Side-chain swaps in a minibinder against a serine-tRNA synthetase domain protein

The target was a serine-tRNA synthetase type1 N-terminal domain-containing protein from Hyphomicrobiales.

Target sequence: MYDIKWIRDNPESFDRGRQRRGLEPLAGHLLALDDARRAAIAQAQAAQERRNAASKEIGQAMAAKDSARGGRLEG

Starting binder: QSLKEIFEQAVEEAKKITIDFIKKHGGDDGDDNDKLTKKIVALFPKLTELADNADDDEGKEKFADAFEELIKFIAEFLQ

The predicted pose of the binder on its target:
């Protein structure tokens, strides 16, 4: 059973097993595909975090103002 | 930068990597290589559809799962 993390840690061992069977090396292509997957997920997560951070920053700034000034009567 | 645009870029990159693999592996592997090629070709339209519909956490997860399945098929078949 394959494990992409094992292949990433042991690319030479993976390709050596293929070489023994007369097959072309494949670890580089598998890792490139996994890198593309990871990059897409990371970019999507970063976009979500940017939106969340903007909302959180506004809330934290309002909370800090209320604490520092003893709070506004209205909220 | 919508999730759709991010995932569409990832699909195009995956296609390029897969095409390069097929070109280098396009020797005399026989019936098993033809079966792998058909499976991979079938997965890319699915990935594109999931990317087009990816606008929330569920869509993101479905895309990530389909992409991982592509990698698993390639690794299992050719290991």
């Amino acid at each position: 059973m394959y494990d992409i993390k094992w292949i990433r840690d042991n690319p030479e061992s993976f390709d050596r097993g293929r070489q023994r069977r007369g097959l072309e090396p494949l670890a580089g292509h598998l890792l490139a595909l996994d890198d593309a997957r990871r990059a897409a997920i990371a970019q999507a997560q970063a976009a979500q975090e940017r939106r969340n951070a903007a909302s959180k920053e506004i809330g934290q700034a309002m909370a800090a103002k209320d604490s520092a000034r003893g709070g506004r009567l209205e909220g | 930068q919508s999730l759709k645009e991010i995932f569409e870029q990832a699909v195009e990159e995956a296609k390029k990597i897969t095409i390069d693999f097929i070109k280098k592996h396009g020797g005399d592997d026989g019936d098993d290589n033809d079966k792998l090629t058909k499976k991979i070709v079938a997965l890319f339209p699915k990935l594109t559809e999931l990317a087009d519909n990816a606008d929330d956490d569920e869509g993101k997860e479905k895309f990530a799962d389909a992409f991982e399945e592509l990698i698993k098929f390639i690794a299992e078949f050719l290991q």

All structures and outcomes below are computed predictions, untested by experiment.

1. The first design combined Q1F, I17W and I71W. In the starting binder, the first parent, Gln1 grazed target Ala47, Ile17 lay against target His29, Ala32 and Leu33, and Ile71 against target Ile4, Leu33, Asp34 and Arg37. We'd expect this variant to bind more weakly than the parent. It could not be placed reliably on the target, perhaps because the tryptophans were too bulky.

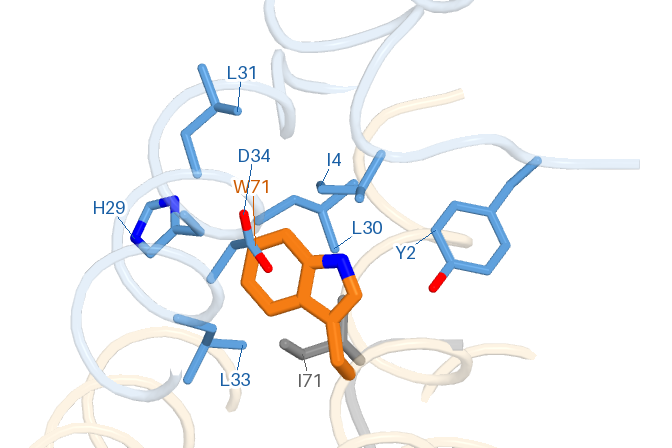
I71W overlaid on the parent's pose near target Ile4, Leu33 and Asp34, with the old side chain gray, the new one orange and target residues blue. In every panel, a dashed line is a polar contact in that particular model; the discussion ignores those that don't recur across predictions.

2. A64D and A75I replaced third-helix alanines, the first touching target Ile41, the second target Tyr2 and Leu30. With both in place, predicted binding improved, and this became the parent. Binder Asp64 formed a salt bridge with target Arg37, as did binder Glu68, while Ile75 additionally reached target Asp3, Ile4 and Ile7. Charge pairing and fuller hydrophobic packing could both have contributed.

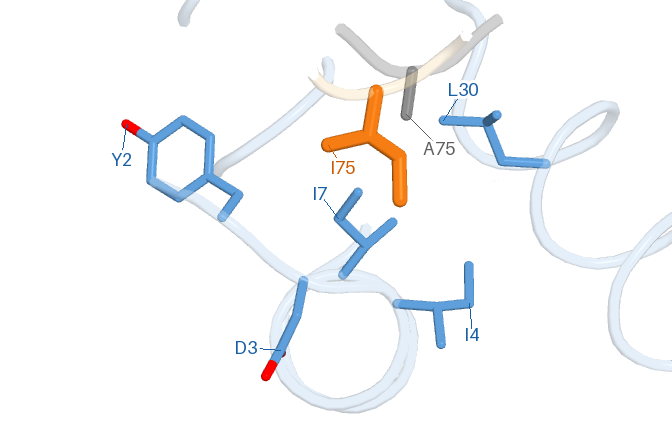
A75I among target Tyr2, Asp3, Ile4, Ile7 and Leu30.

3. Q1S and I17V shortened the binder residues near target Ala47 and against target His29, Ala32 and Leu33, respectively. The pair was predicted to leave complex formation about unchanged and was not kept. Binder Ser1 made no steady contact and Val17 held only target Leu33, suggesting that the lost contacts were dispensable.

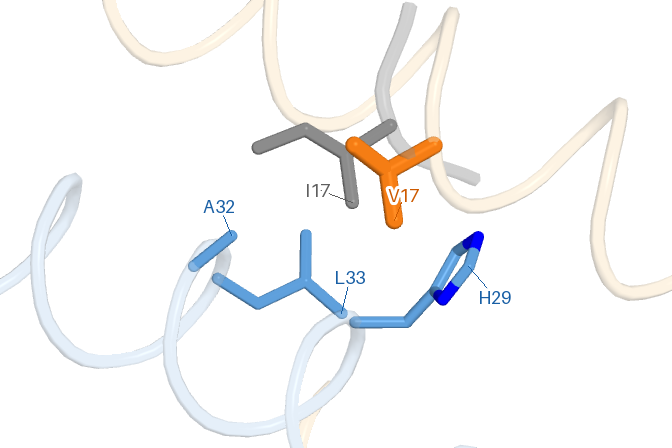
I17V beside target His29, Ala32 and Leu33.

4. Next came I6T, H25M and K60A. Binder Ile6 had rested on target Ala40 and Gln43, His25 had brushed target Arg18 and Leu26, and Lys60 had touched target Ala44 and hydrogen-bonded to Gln48. Computed affinity held steady, and the parent stayed. Binder Thr6 kept the same partners, Met25 settled on target Leu26, and Ala60 only grazed target Ile41. The hydrogen bonds to target Gln48 vanished, so they were probably either minor or compensated.

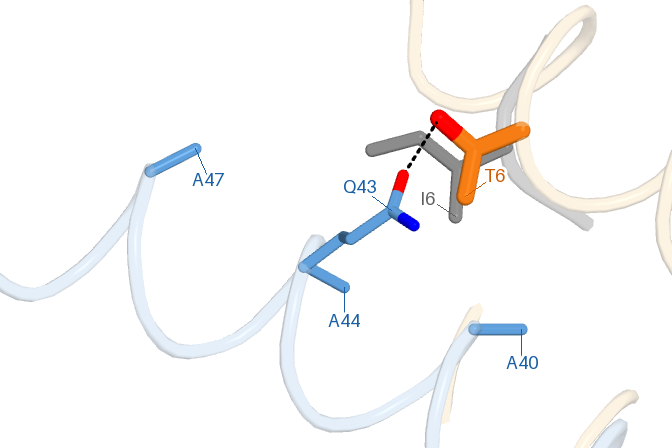
I6T beside target Ala40 and Gln43.

5. D20Q, K24Q and D64N removed three charges. Binder Asp20 had hydrogen-bonded to target His29, Lys24 had leaned on it, and Asp64 had paired with target Arg37. Introducing them left modelled binding intact, with no change of parent. Binder Gln24 took over the bond to target His29 as Gln20 withdrew, and Asn64 hydrogen-bonded to target Arg37, so neutral polar groups apparently could stand in.

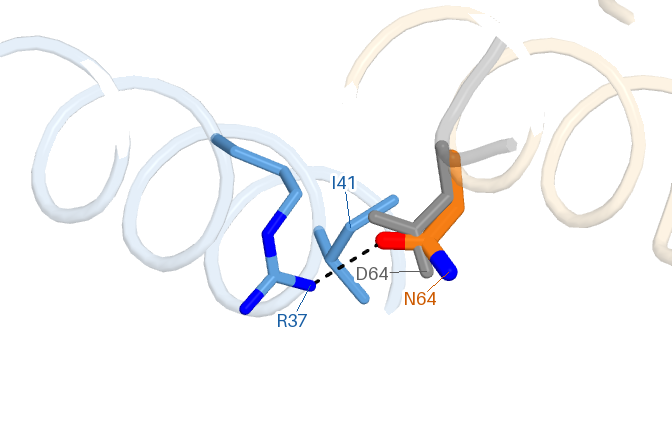
D64N beside target Arg37 and Ile41.

6. This design carried F21L, K24I and K60I. Binder Phe21 had touched target Leu26 and His29, Lys24 target His29, and Lys60 target Ala44 and Gln48. The variant was predicted to be a far stronger binder and became the parent. Binder Leu21 added target Leu30, Ile24 added target Glu24 and Leu26, and Ile60 lay on target Ile41 and Ala44. Aliphatic side chains plausibly suited these largely nonpolar patches, though no swap was tested alone.

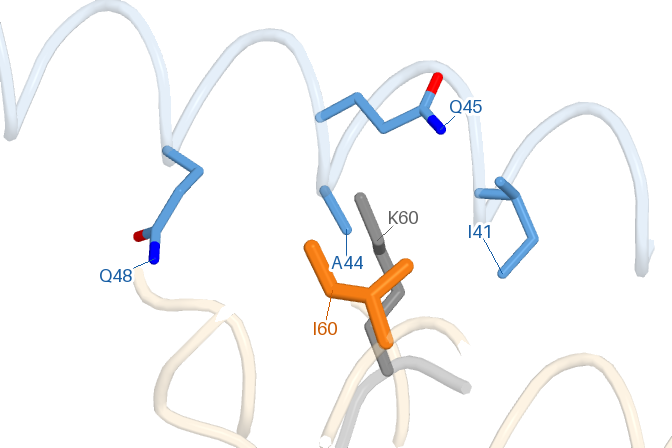
K60I beside target Ile41, Ala44, Gln45 and Gln48.

7. I6Q, I60W and I75M replaced isoleucines lying, respectively, on target Ala40 and Gln43, on Ile41 and Ala44, and in the patch around Ile4. Expected binding was weaker than the parent's. Binder Gln6 lost target Ala40, Trp60 traded target Ile41 for Gln48, and Met75 lost target Tyr2 and Asp3. Looser packing at any of these sites could account for it.

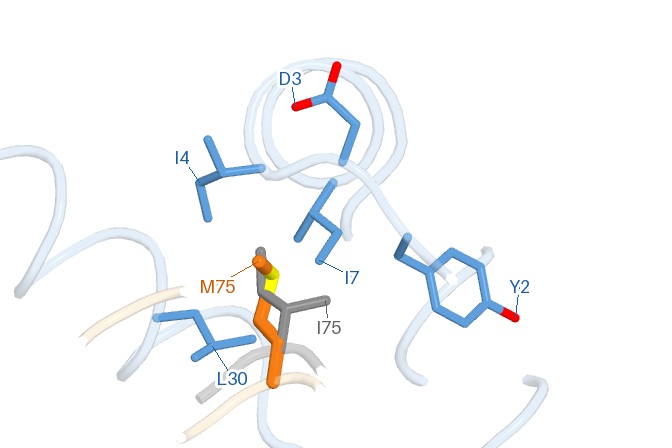
I75M among target Tyr2, Asp3, Ile4, Ile7 and Leu30.

8. Q1L, L3V and Q79L altered the binder's ends. Its Gln1 had skimmed target Gln43 and Ala47, Leu3 had touched target Ala44, and Gln79 had met target Tyr2 and made a backbone hydrogen bond to Arg21. With these in place, the binder was modelled to bind far worse. Binder Leu1 still grazed target Ala47 and Val3 kept target Ala44, but Leu79 lost the bond to target Arg21, and binder Glu13 left target Ala36. These modest changes hardly explained so large a drop.

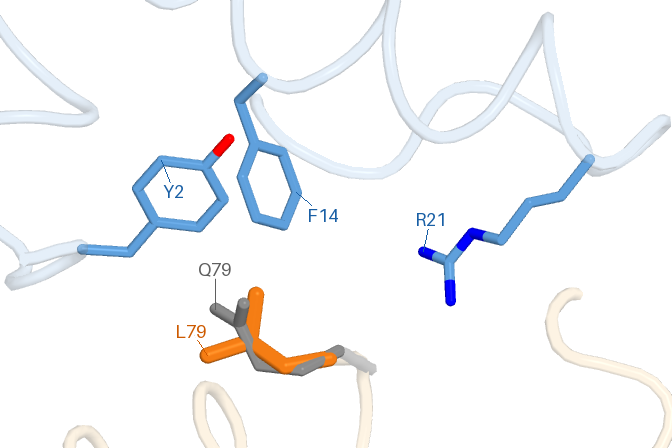
Q79L beside target Tyr2, Phe14 and Arg21.

9. D64W and L78F changed binder Asp64, the partner of target Arg37, and binder Leu78, which sat on target Leu26 and Leu30. The pair was predicted to strongly disfavor complex formation. Binder Trp64 lay on target Ala40 and Ile41 without the salt bridge, Phe78 lost target Leu30, and binder Ile24 came off target Leu26 and His29. The larger rings may have disturbed the fit.

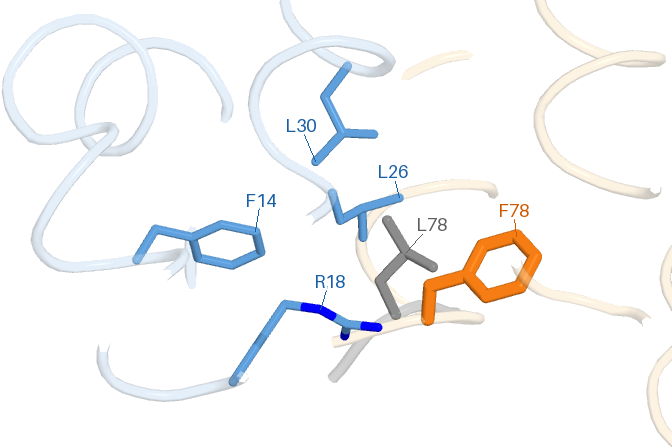
L78F among target Phe14, Arg18, Leu26 and Leu30.

10. F7Q and I75E replaced binder Phe7, which covered target Ala40, Ile41 and Ala44, and binder Ile75, in the patch around target Ile4. Computed affinity fell. Binder Gln7 found no lasting partner, while Glu75 hydrogen-bonded to the backbone of target Ile4 but packed only against Asp3 and Leu30. That bond probably could not repay the lost hydrophobic burial.

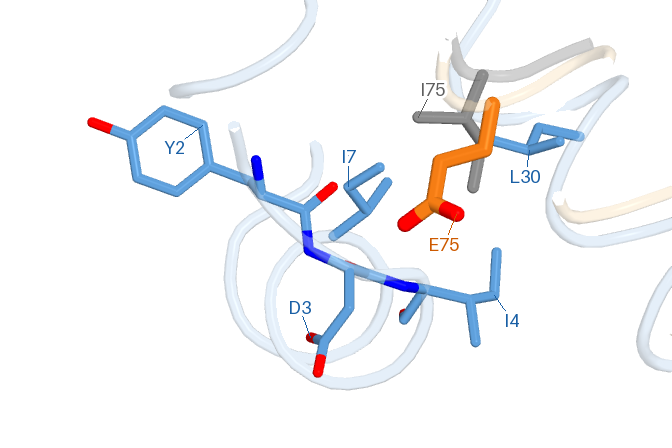
I75E among target Tyr2, Asp3, Ile4, Ile7 and Leu30.

11. I6D, D20A and F67L came together. Binder Ile6 had touched target Ala40 and Gln43, Asp20 had bonded to target His29, and Phe67 had covered target Ala36 and Arg37. Introducing them sharply lowered predicted binding. Binder Asp6 disengaged, Ala20 only skimmed target His29, and Leu67 kept just target Arg37. Thinner contact along both helices was the likely cause.

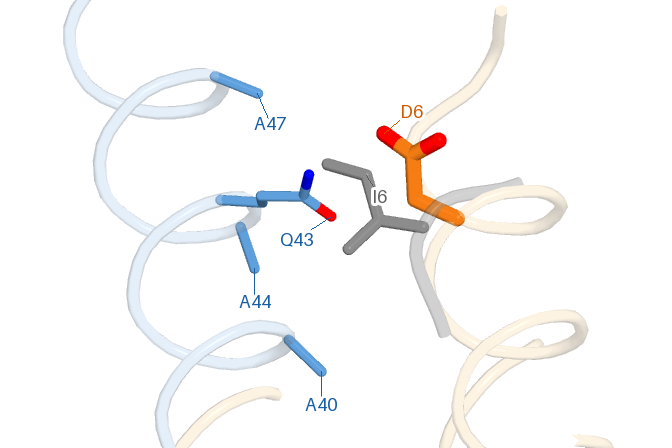
I6D near target Ala40 and Gln43.

12. The next swaps were F7H, D20N and D57N. Binder Phe7 had covered target Ala40, Ile41 and Ala44, Asp20 had bonded to target His29, and Asp57 had brushed target Gln48. The variant was modelled as a weaker binder than the parent. Binder Asn57 gained a hydrogen bond to target Gln48, but His7 merely grazed target Ala44, and Asn20 target His29. As in design 10, losing the phenyl ring's packing may have mattered.

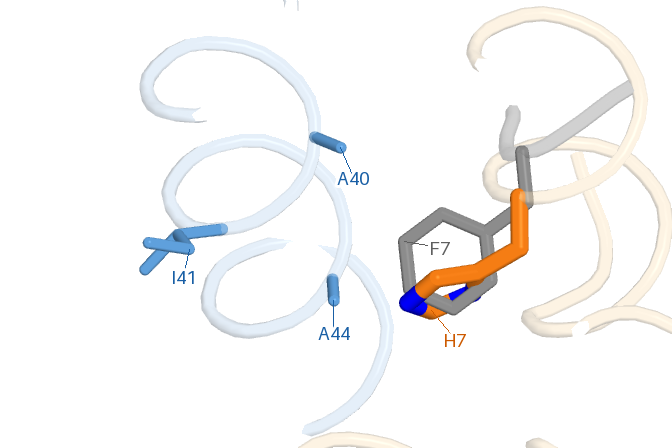
F7H near target Ala40, Ile41 and Ala44.

13. E13M and H25W replaced binder Glu13, which rested on target Ala36, and binder His25, which in this parent hydrogen-bonded to target Arg18. We'd expect far weaker binding than the parent's. Binder Met13 kept its contact, while Trp25 lost the bond and only brushed target Arg18 and Leu26. That loss may have contributed, although design 4 had tolerated methionine there, before the bond appeared.

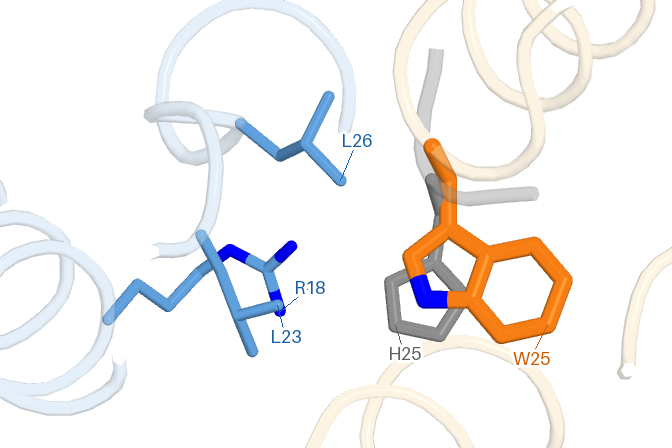
H25W near target Arg18, Leu23 and Leu26.

14. I6L and A10M changed binder Ile6, on target Ala40 and Gln43, and binder Ala10, just within reach of target Ala36 and Ala40. With both in place, predicted binding was far worse. Yet binder Leu6 added target Ala44, and Met10 pressed on target Ala36, Arg37 and Ala40. Binder Glu13 and Phe67 both lost target Ala36, so the methionine may have crowded out its neighbors.

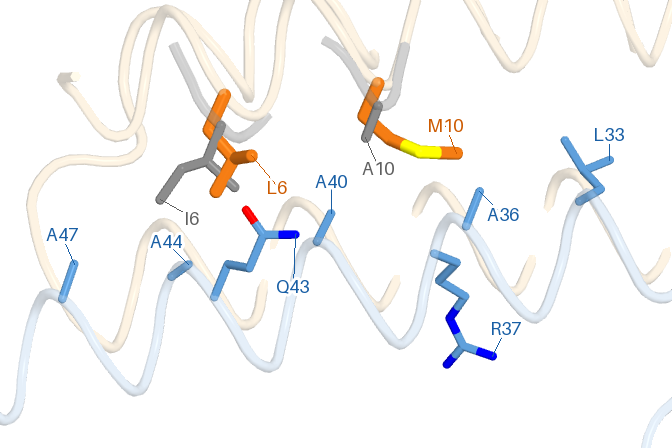
I6L and A10M along target Ala36, Arg37, Ala40, Gln43 and Ala44.

15. F63L, D64E and Q79R followed. Binder Phe63 had grazed target Ile41, Asp64 had paired with target Arg37, and Gln79 had engaged target Tyr2 and Arg21. In the model, the set strongly disfavored complex formation. Binder Glu64 kept the salt bridge, but Leu63 lost touch and Arg79 lost the backbone bond to target Arg21. Design 8 had lost that bond too, hinting that it helped anchor the binder's tail.

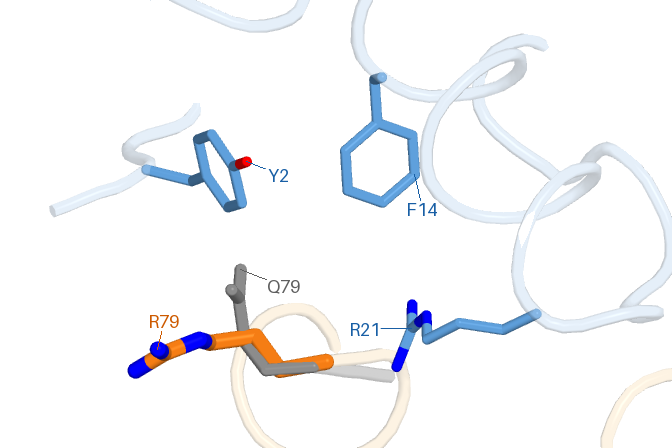
Q79R near target Tyr2, Phe14 and Arg21.

16. This design combined T37L, E68R and I74V. Binder Thr37, on the second helix, had no steady target contact, Glu68 had formed a salt bridge with target Arg37, and Ile74 had touched target Leu30. Predicted affinity rose, making this the parent. Binder Val74 and Phe67 both gained target Leu33, while binder Leu37 stayed off the interface. Binder Arg68 lay against target Arg37 despite their like charges. Better packing may have outweighed the repulsion, but the contacts explained the gain only partly.

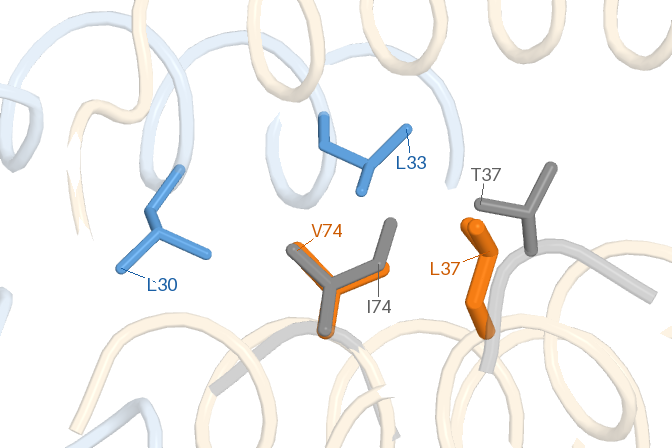
I74V and T37L, shown with target Leu30 and Leu33.

17. A14L, I60V and L78F were tried together. Binder Ala14 had skimmed target Leu33, Ile60 had covered target Ile41 and Ala44, and Leu78 target Leu26 and Leu30. Introducing them greatly lowered computed binding. Binder Leu14 settled on target Leu33, but Val60 lost target Ile41, and Phe78 lost target Leu30 and a backbone bond to Arg21. Together with design 9, this suggested that phenylalanine fitted position 78 poorly, though it was never isolated.

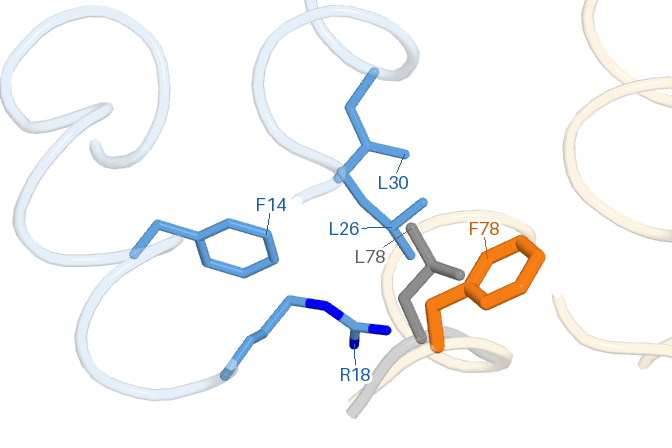
L78F beside target Phe14, Arg18, Leu26 and Leu30.

The best binder was design 16, predicted to bind far better than the start. It carried A64D and A75I, then F21L, K24I and K60I, and finally T37L, E68R and I74V.

Final binder: QSLKEIFEQAVEEAKKITIDLIKIHGGDDGDDNDKLLKKIVALFPKLTELADNADDDEGIEKFDDAFRELIKFVIEFLQ

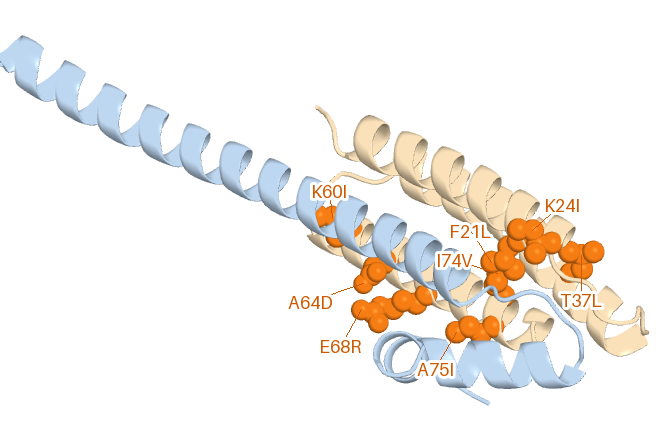
The final complex, with the target pale blue, the binder pale orange and side chains that differ from the start as orange spheres.

The predictions favored medium-sized aliphatic side chains along the target's nonpolar surface: binder Ile75 at target Ile4, Ile7 and Leu30; binder Leu21, Ile24 and Leu78 around target Leu26; binder Ile71 and Val74 at target Leu33; and binder Ile60 on target Ile41 and Ala44. They also favored keeping binder Phe7 and Phe67 over the target's alanine-rich helix. The preferred polar contacts were binder Asp64 with target Arg37, where asparagine seemed tolerable, binder His25 with target Arg18, and the binder's C-terminal backbone with target Arg21.

Designs fared worse in the models when they added bulk at binder positions 10, 64, 71 or 78, put polar groups at 7 or 75 or a charge at 6, or replaced binder Gln79. Because the swaps always came in groups, each of these single-position preferences remains an inference.